# Designing an antibody Fv against a bacterial RNA-binding protein

Target, a bacterial RNA-binding protein: MAQTEHNDVILESTITCPHCGHQQLERMPVNACVHFYDCVGCGQMLRPRPGDCCVFCSYGSVKCPSCQ

Starting Fv, numbered sequentially along each chain: VH: EVQLVESGPALVKPTQTLTLTCSFSGFSLDDEDIILSWIRQPPGKALEWLALIEGYYGSDYITYSSSLKTRLTISKDTSKSQVVLTMTNMDPVDTATYYCARTDVSNPYKSDAFDLWGRGTLVTVSS VL: QPVLTQPPSASGTPGQRVTISCSGSSSNIGRLLVSWYQQVPGTAPKLLIYGNSYRASGVPDRFSGSKSATSASLAISGLQSEDEADYYCAARDLSLGSEAVFGGGTKLTVL

In silico complex, binder last:
């Protein structure tokens, strides 16, 4: 569940794997950009799509903190 | 045959810049499934990951150890089959064997592993 | 200081089973894949286990890996003198973005 308070940054994002459809709720780091992410469902390495800064921007329900 | 070979100076003085080269054969770094990392090991101590470089959608993704990122630069020269690591402001605590290591992300579940290592090159930092 | 914690040493006699632990957190071992490396002194590390429990090519089946919660374990059954080496666990850490982290290493002595 994404946090929707008066604070500027939402830290929870649900990644949906483009390969197997597995959904995983993650707490995003505030000071790091996640480029490599292993899908829990199928073990495939996810990487950002071209133009995206992190896996959360590509596959997440909420963009990473630096892109909010 | 697939291999990695590290090269660089055996001795560096404090404050100097270290340049290390990883020469590789049997694969290409334009392959989006290949990642090269630099990993070091001070004598008698643990392994420490330093940096990586990959090809991804025709661009190079690069990242560095957060504790050392202001001192590190990694680059590749695909035409020479080489990856170069530069580390500035060397100090005696940076004395270590420096390894080049490969990750092949084409195999599910193996994508975080270093499946091929060079033999390493010892760099001593001493005045 | 390493993000992943291993006992600094372990020992056993030939034929015994030895277990080496690797303790991490929810941002690394608890979420991401673990690999294990054997390093014979004076040589480069060699991949033993990837993806928590898969053996690398050429690794004897007496080596096994497992993970539970935020801890990983390497087990060596039928211990042999050539197993005397340093062993390292590794994982990526989501809180560090894309960085790999290693355990502090365990020196295995075969008595």
């Amino acid at each position: 569940m994404a946090q929707t308070e008066h604070n500027d940054v939402i830290l929870e994002s649900t990644i949906t794997c483009p390969h197997c459809g597995h959904q995983q709720l993650e707490r995003m780091p505030v000071n790091a950009c996640v480029h490599f992410y292993d899908c829990v469902g199928c073990g495939q390495m996810l990487r950002p799509r071209p133009g995206d800064c992190c896996v959360f921007c590509s596959y997440g329900s909420v963009k990473c903190p630096s892109c909010q | 045959e697939v291999q990695l070979v590290e090269s660089g100076p055996a001795l560096v003085k404090p404050t100097q810049t270290l340049t290390l080269t990883c020469s590789f054969s049997g694969f290409s770094l334009d392959d989006e499934d290949i990642i090269l990392s630099w990993i070091r090991q001070p004598p008698g101590k643990a392994l420490e990951w330093l940096a990586l470089i990959e090809g991804y959608y025709g661009s190079d993704y690069i990242t560095y150890s957060s504790s050392l990122k202001t001192r590190l630069t990694i680059s590749k020269d695909t035409s020479k089959s080489q990856v170069v690591l530069t580390m500035t402001n060397m100090d005696p605590v940076d004395t270590a064997t420096y390894y080049c290591a490969r990750t092949d992300v084409s195999n599910p579940y193996k994508s975080d592993a270093f499946d091929l290592w060079g033999r390493g090159t010892l760099v001593t930092v001493s005045s | 200081q390493p993000v992943l914690t291993q006992p600094p040493s372990a020992s056993g006699t030939p034929g015994q089973r030895v277990t080496i632990s690797c303790s991490g957190s929810s941002s690394n071992i608890g979420r991401l894949l673990v690999s294990w490396y054997q390093q014979v002194p004076g040589t480069a590390p060699k991949l033993l286990i990837y993806g928590n429990s898969y053996r690398a090519s050429g690794v004897p089946d007496r080596f096994s890996g497992s993970k539970s919660a935020t801890s990983a374990s390497l087990a060596i059954s039928g211990l042999q003198s050539e197993d005397e080496a340093d062993y390292y666990c590794a994982a990526r850490d989501l809180s560090l973005g894309s960085e790999a982290v290693f355990g502090g290493g365990t020196k295995l002595t075969v008595l």

All structures and outcomes here are computed predictions, and none has been checked by experiment.

## Candidate 1

Q: What does heavy-chain E54->A / light-chain Y54->H do to the starting design, the initial reference?

A: Computed binding holds about level, and the reference stays. A54 gives up a hydrogen bond to target H35, packing against F36 and a salt bridge with R47. Neighboring heavy-chain G55 and Y56 gain hydrogen bonds, which may compensate. Light-chain position 54 makes no lasting contact either way.

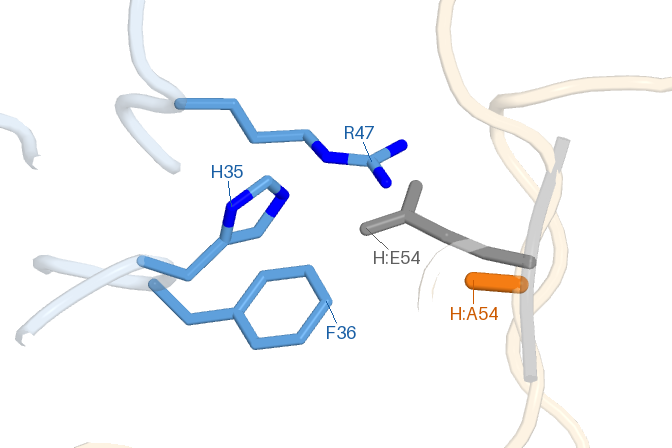
Heavy-chain E54->A beside target H35, F36 and R47, with the old side chain gray, the new orange and the target blue. Only one of the repeated predictions is pictured each time, with dashes for its possible hydrogen bonds; the description keeps to bonds found in a majority of the models.

## Candidate 2

Q: How does heavy-chain Y57->M / P108->R fare?

A: The modelled interface deteriorates. M57 keeps target P50 but loses R49. In CDR-H3, R108 hydrogen-bonds to the target C42 backbone, while adjacent heavy-chain Y109 loses its C42 packing and its backbone bond to G43. Either substitution could be responsible.

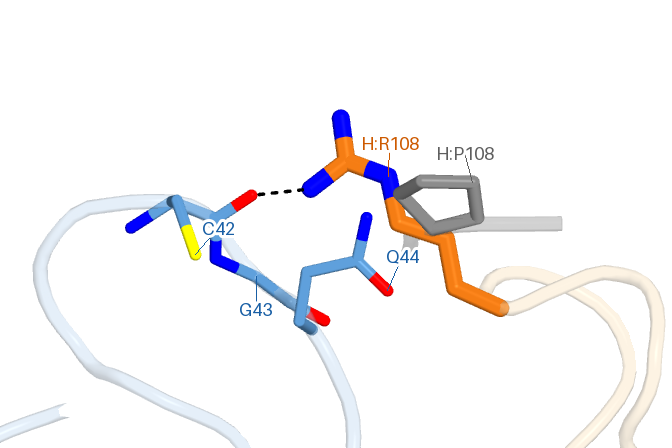
Heavy-chain P108->R with target C42, G43 and Q44.

## Candidate 3

Q: What follows from heavy-chain Y57->H / S111->I?

A: Computed binding goes down. H57 also loses target R49, and I111 replaces a hydrogen bond to target D38 with nonpolar packing, probably a poor match for a carboxylate. Light-chain R92 gains a salt bridge to D38, but heavy-chain Y109 again loses its bond to target G43.

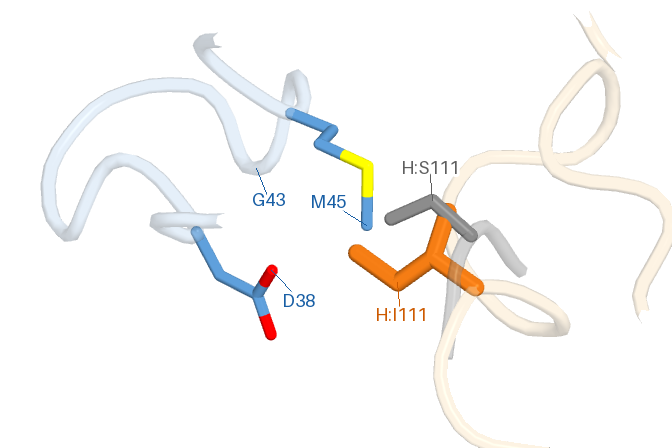
Heavy-chain S111->I with target D38, G43 and M45.

## Candidate 4

Q: What about heavy-chain S111->I / light-chain G97->L?

A: The modelled interface deteriorates sharply. In the reference, S111 bonds to target D38 and G97 grazes target A32, C33 and V34. Bulkier side chains may not fit, but the candidate cannot be placed reliably, so no contacts confirm this.

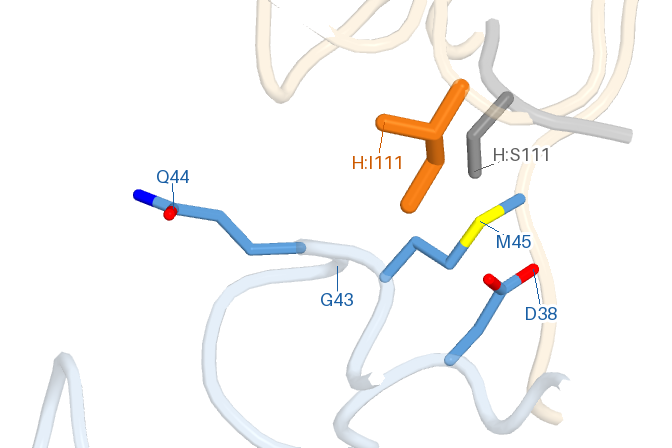
Heavy-chain S111->I with target D38, G43, Q44 and M45.

## Candidate 5

Q: How does heavy-chain Y109->W / S111->G compare with the reference?

A: Computed binding goes up, and this becomes the reference. W109 keeps the backbone bond to target G43 and extends its packing from C42 and G43 to V40 and G41. G111 surrenders the hydrogen bond to target D38. The broader ring plausibly suits this glycine-rich stretch, though neither substitution is tested alone.

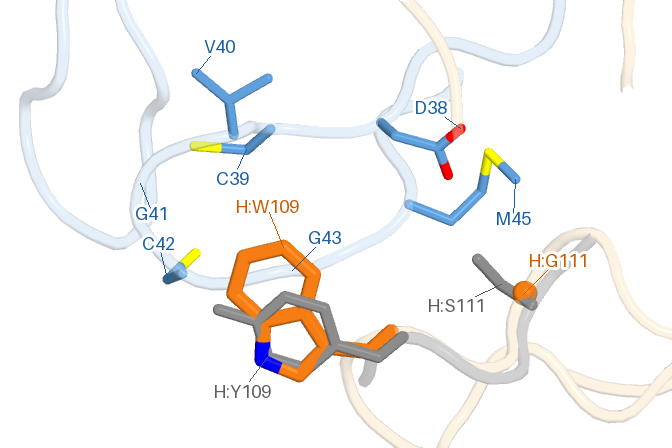
Heavy-chain Y109->W / S111->G with target D38 through G43 and M45.

## Candidate 6

Q: What happens with heavy-chain D112->N / light-chain R31->S / light-chain Y54->H?

A: The modelled interface improves, and all three are carried forward. N112 removes a negative charge near target D38, probably easing repulsion. In CDR-L1, S31 trades a salt bridge with target E26 for a hydrogen bond, and its backbone bonds to Q24. Light-chain L32 settles against target Y37 and D38, while H54 has no stable contact. The credit cannot be divided.

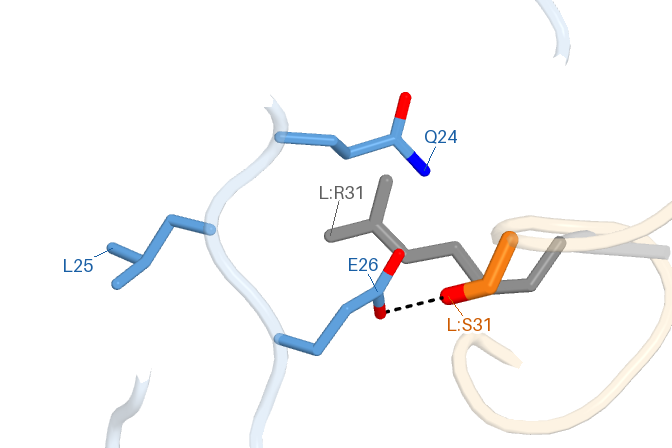
Light-chain R31->S with target Q24, L25 and E26.

## Candidate 7

Q: What is the effect of heavy-chain V105->Y / N112->G?

A: Computed binding hardly moves, so neither is kept. Y105 reaches target R47 as well as M45, and position 112 still only brushes D38. Heavy-chain E54 loses its bond to target H35, perhaps offsetting the added packing.

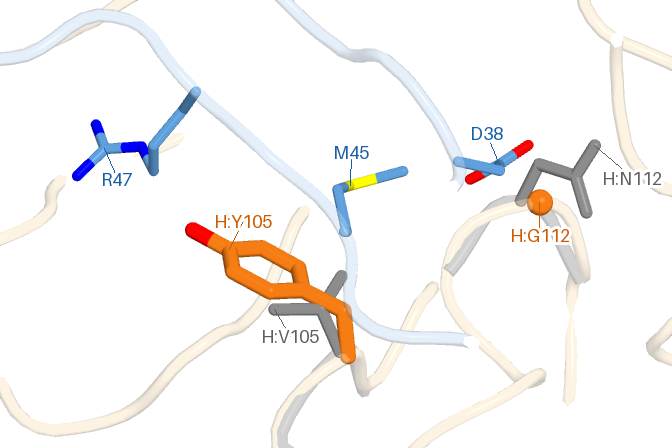
Heavy-chain V105->Y / N112->G with target D38, M45 and R47.

## Candidate 8

Q: How does heavy-chain L52->G / light-chain L33->R / light-chain S98->R fare?

A: Computed binding goes down steeply, despite a new salt bridge from R33 to target D38. Target F36 loses its packing with heavy-chain positions 52, 54 and 61, and R98 lacks serine's bond to the target H35 backbone. Stripping nonpolar cover from F36 is a likely cause.

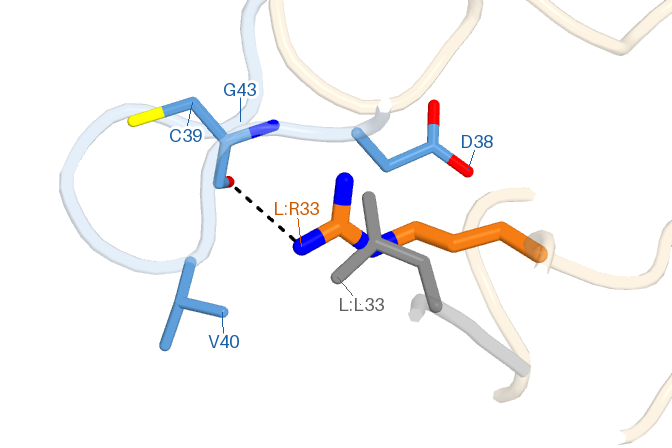
Light-chain L33->R with target D38, C39, V40 and G43.

## Candidate 9

Q: What does heavy-chain I35->F / Y61->F do?

A: The modelled interface is about as good as before, and the reference stands. F35 adds target M45 and R47 to its F36 contact without evident benefit. F61 still rests against target H35 and F36, suggesting that the tyrosine hydroxyl is dispensable.

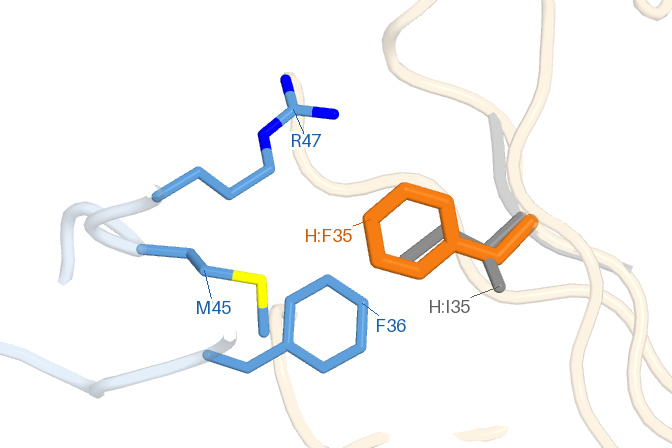
Heavy-chain I35->F with target F36, M45 and R47.

## Candidate 10

Q: What about heavy-chain I35->F / light-chain L32->P / light-chain L33->F?

A: The modelled interface deteriorates. F35 repeats its contacts from candidate 9, so suspicion falls on CDR-L1. P32 loses packing against target Y37 and D38, while F33 covers more surface but loses its backbone bond to D38. Light-chain S31 also releases target E26. Proline may distort the loop.

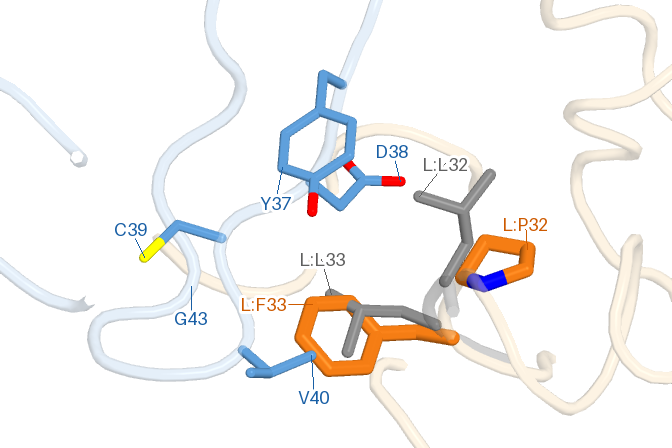
Light-chain L32->P / L33->F with target Y37 through V40 and G43.

## Candidate 11

Q: What follows from light-chain S95->G / L96->R?

A: Computed binding is essentially unchanged, and neither is kept. Before and after, this part of CDR-L3 only skims target P29 and A32, which may explain its tolerance.

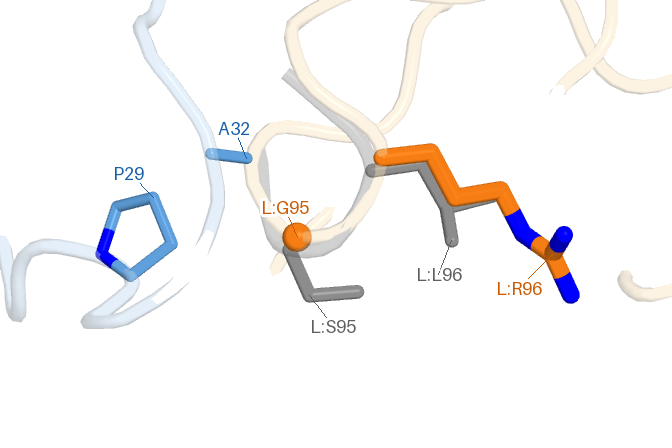
Light-chain S95->G / L96->R with target P29 and A32.

## Candidate 12

Q: How does heavy-chain L52->T / light-chain L32->V / light-chain G97->E compare?

A: The modelled interface deteriorates badly. T52 and heavy-chain Y61 lose target F36, echoing candidate 8. V32 no longer lies against target Y37 and D38, although E97 gains contact with A32. Both leucines may supply reach that shorter side chains lack, but neither is isolated.

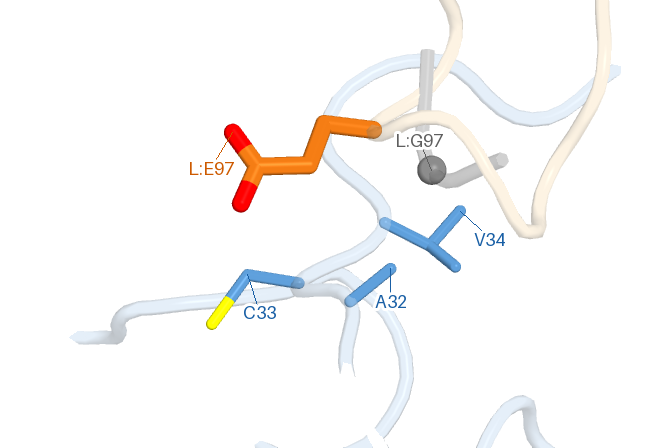
Light-chain G97->E with target A32, C33 and V34.

## Candidate 13

Q: What happens with heavy-chain E54->A / light-chain S98->D?

A: Computed binding goes up, giving a new reference. Serine bonds to the target backbone at H35, whereas D98 bonds at both H35 and F36 and adds packing against V34. Carboxylates suit exposed backbone NH groups. A54 loses glutamate's links to target H35 and R47, while heavy-chain G55 and Y56 gain bonds to R47 and R49. Candidate 1 carries E54->A without benefit, which points toward D98, though the background differs.

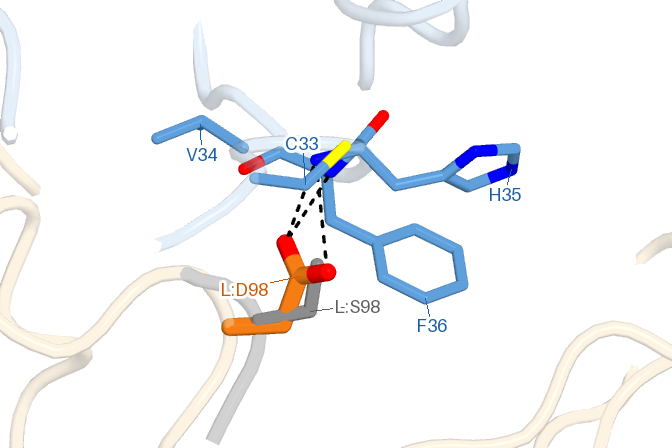
Light-chain S98->D with target C33 through F36.

## Candidate 14

Q: What is the effect of heavy-chain Y56->G / light-chain R92->E?

A: Computed binding goes far down, and the antibody shifts on the target. G56 loses tyrosine's packing against target H35 and R47 and its bonds to the P48 and R49 backbone. E92 abandons target F36 and brings negative charge near D38. Both changes plausibly hurt.

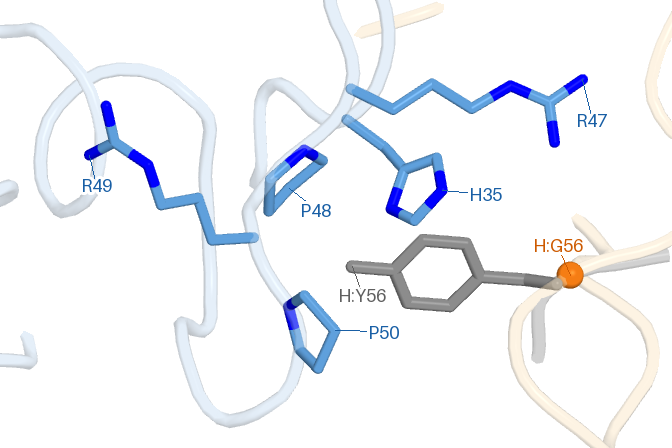
Heavy-chain Y56->G with target H35 and R47 through P50.

## Candidate 15

Q: How does heavy-chain N107->Q / light-chain L32->S / light-chain L94->I fare?

A: Computed binding stays about even, leaving the reference in place. Position 107 has no lasting contact either way. S32 and I94 both lose target Y37, though I94 keeps E26 and V34. The contacts do not explain why this costs so little.

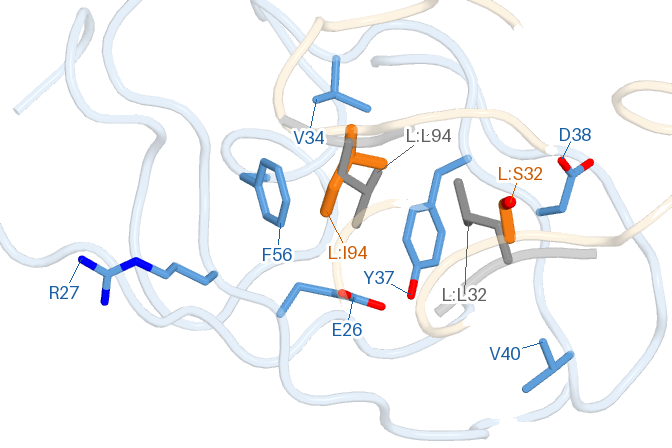
Light-chain L32->S / L94->I with target residues including E26, V34, Y37 and D38.

## Candidate 16

Q: What does heavy-chain G55->P / light-chain L94->I do?

A: The modelled interface holds steady, and neither is kept. P55 preserves the backbone bond to target R47, although heavy-chain E32 loses its own. I94 exchanges target V34 for P29, apparently an even nonpolar trade.

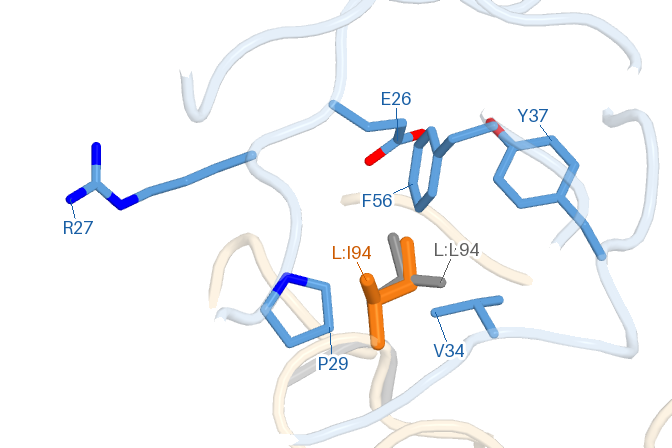
Light-chain L94->I with target residues including E26, P29, V34 and Y37.

## What this target wants

Candidate 13 is the best overall, with predicted binding far above the start. It carries heavy-chain E54->A / Y109->W / S111->G / D112->N and light-chain R31->S / Y54->H / S98->D.

Final design: VH: EVQLVESGPALVKPTQTLTLTCSFSGFSLDDEDIILSWIRQPPGKALEWLALIAGYYGSDYITYSSSLKTRLTISKDTSKSQVVLTMTNMDPVDTATYYCARTDVSNPWKGNAFDLWGRGTLVTVSS VL: QPVLTQPPSASGTPGQRVTISCSGSSSNIGSLLVSWYQQVPGTAPKLLIYGNSHRASGVPDRFSGSKSATSASLAISGLQSEDEADYYCAARDLSLGDEAVFGGGTKLTVL

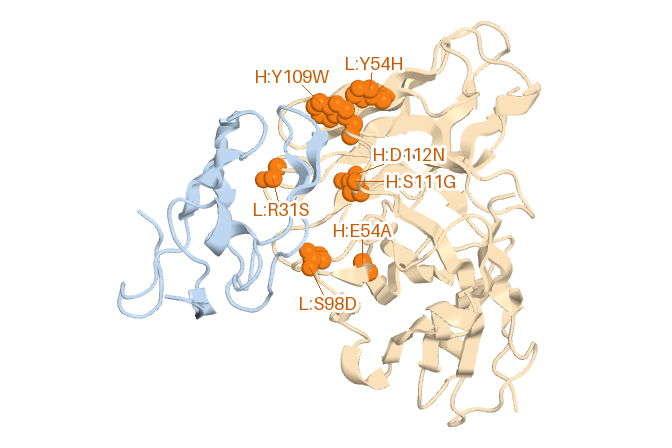
The final complex, with the target pale blue, the binder pale orange and side chains that differ from the start as orange spheres.

Because every candidate combines substitutions, preferences at single positions are inferences. The predictions favor nonpolar cover for target F36, from leucine at heavy-chain 52, a hydrophobic residue at 35 and an aromatic ring at 61. They also favor large heavy-chain aromatics: tyrosines at 56 and 57 along target R47 through P50, and tryptophan at 109 across target V40 through G43. In the light chain, they favor short hydrogen-bonding side chains, with aspartate at 98 for the target H35 and F36 backbone and serine at 31 for E26.

The predictions argue against shrinking heavy-chain L52 or Y56, isoleucine at heavy-chain 111, proline at light-chain 32 and possibly bulk at light-chain 97. They also disfavor acidic residues near target D38, at heavy-chain 112 or light-chain 92.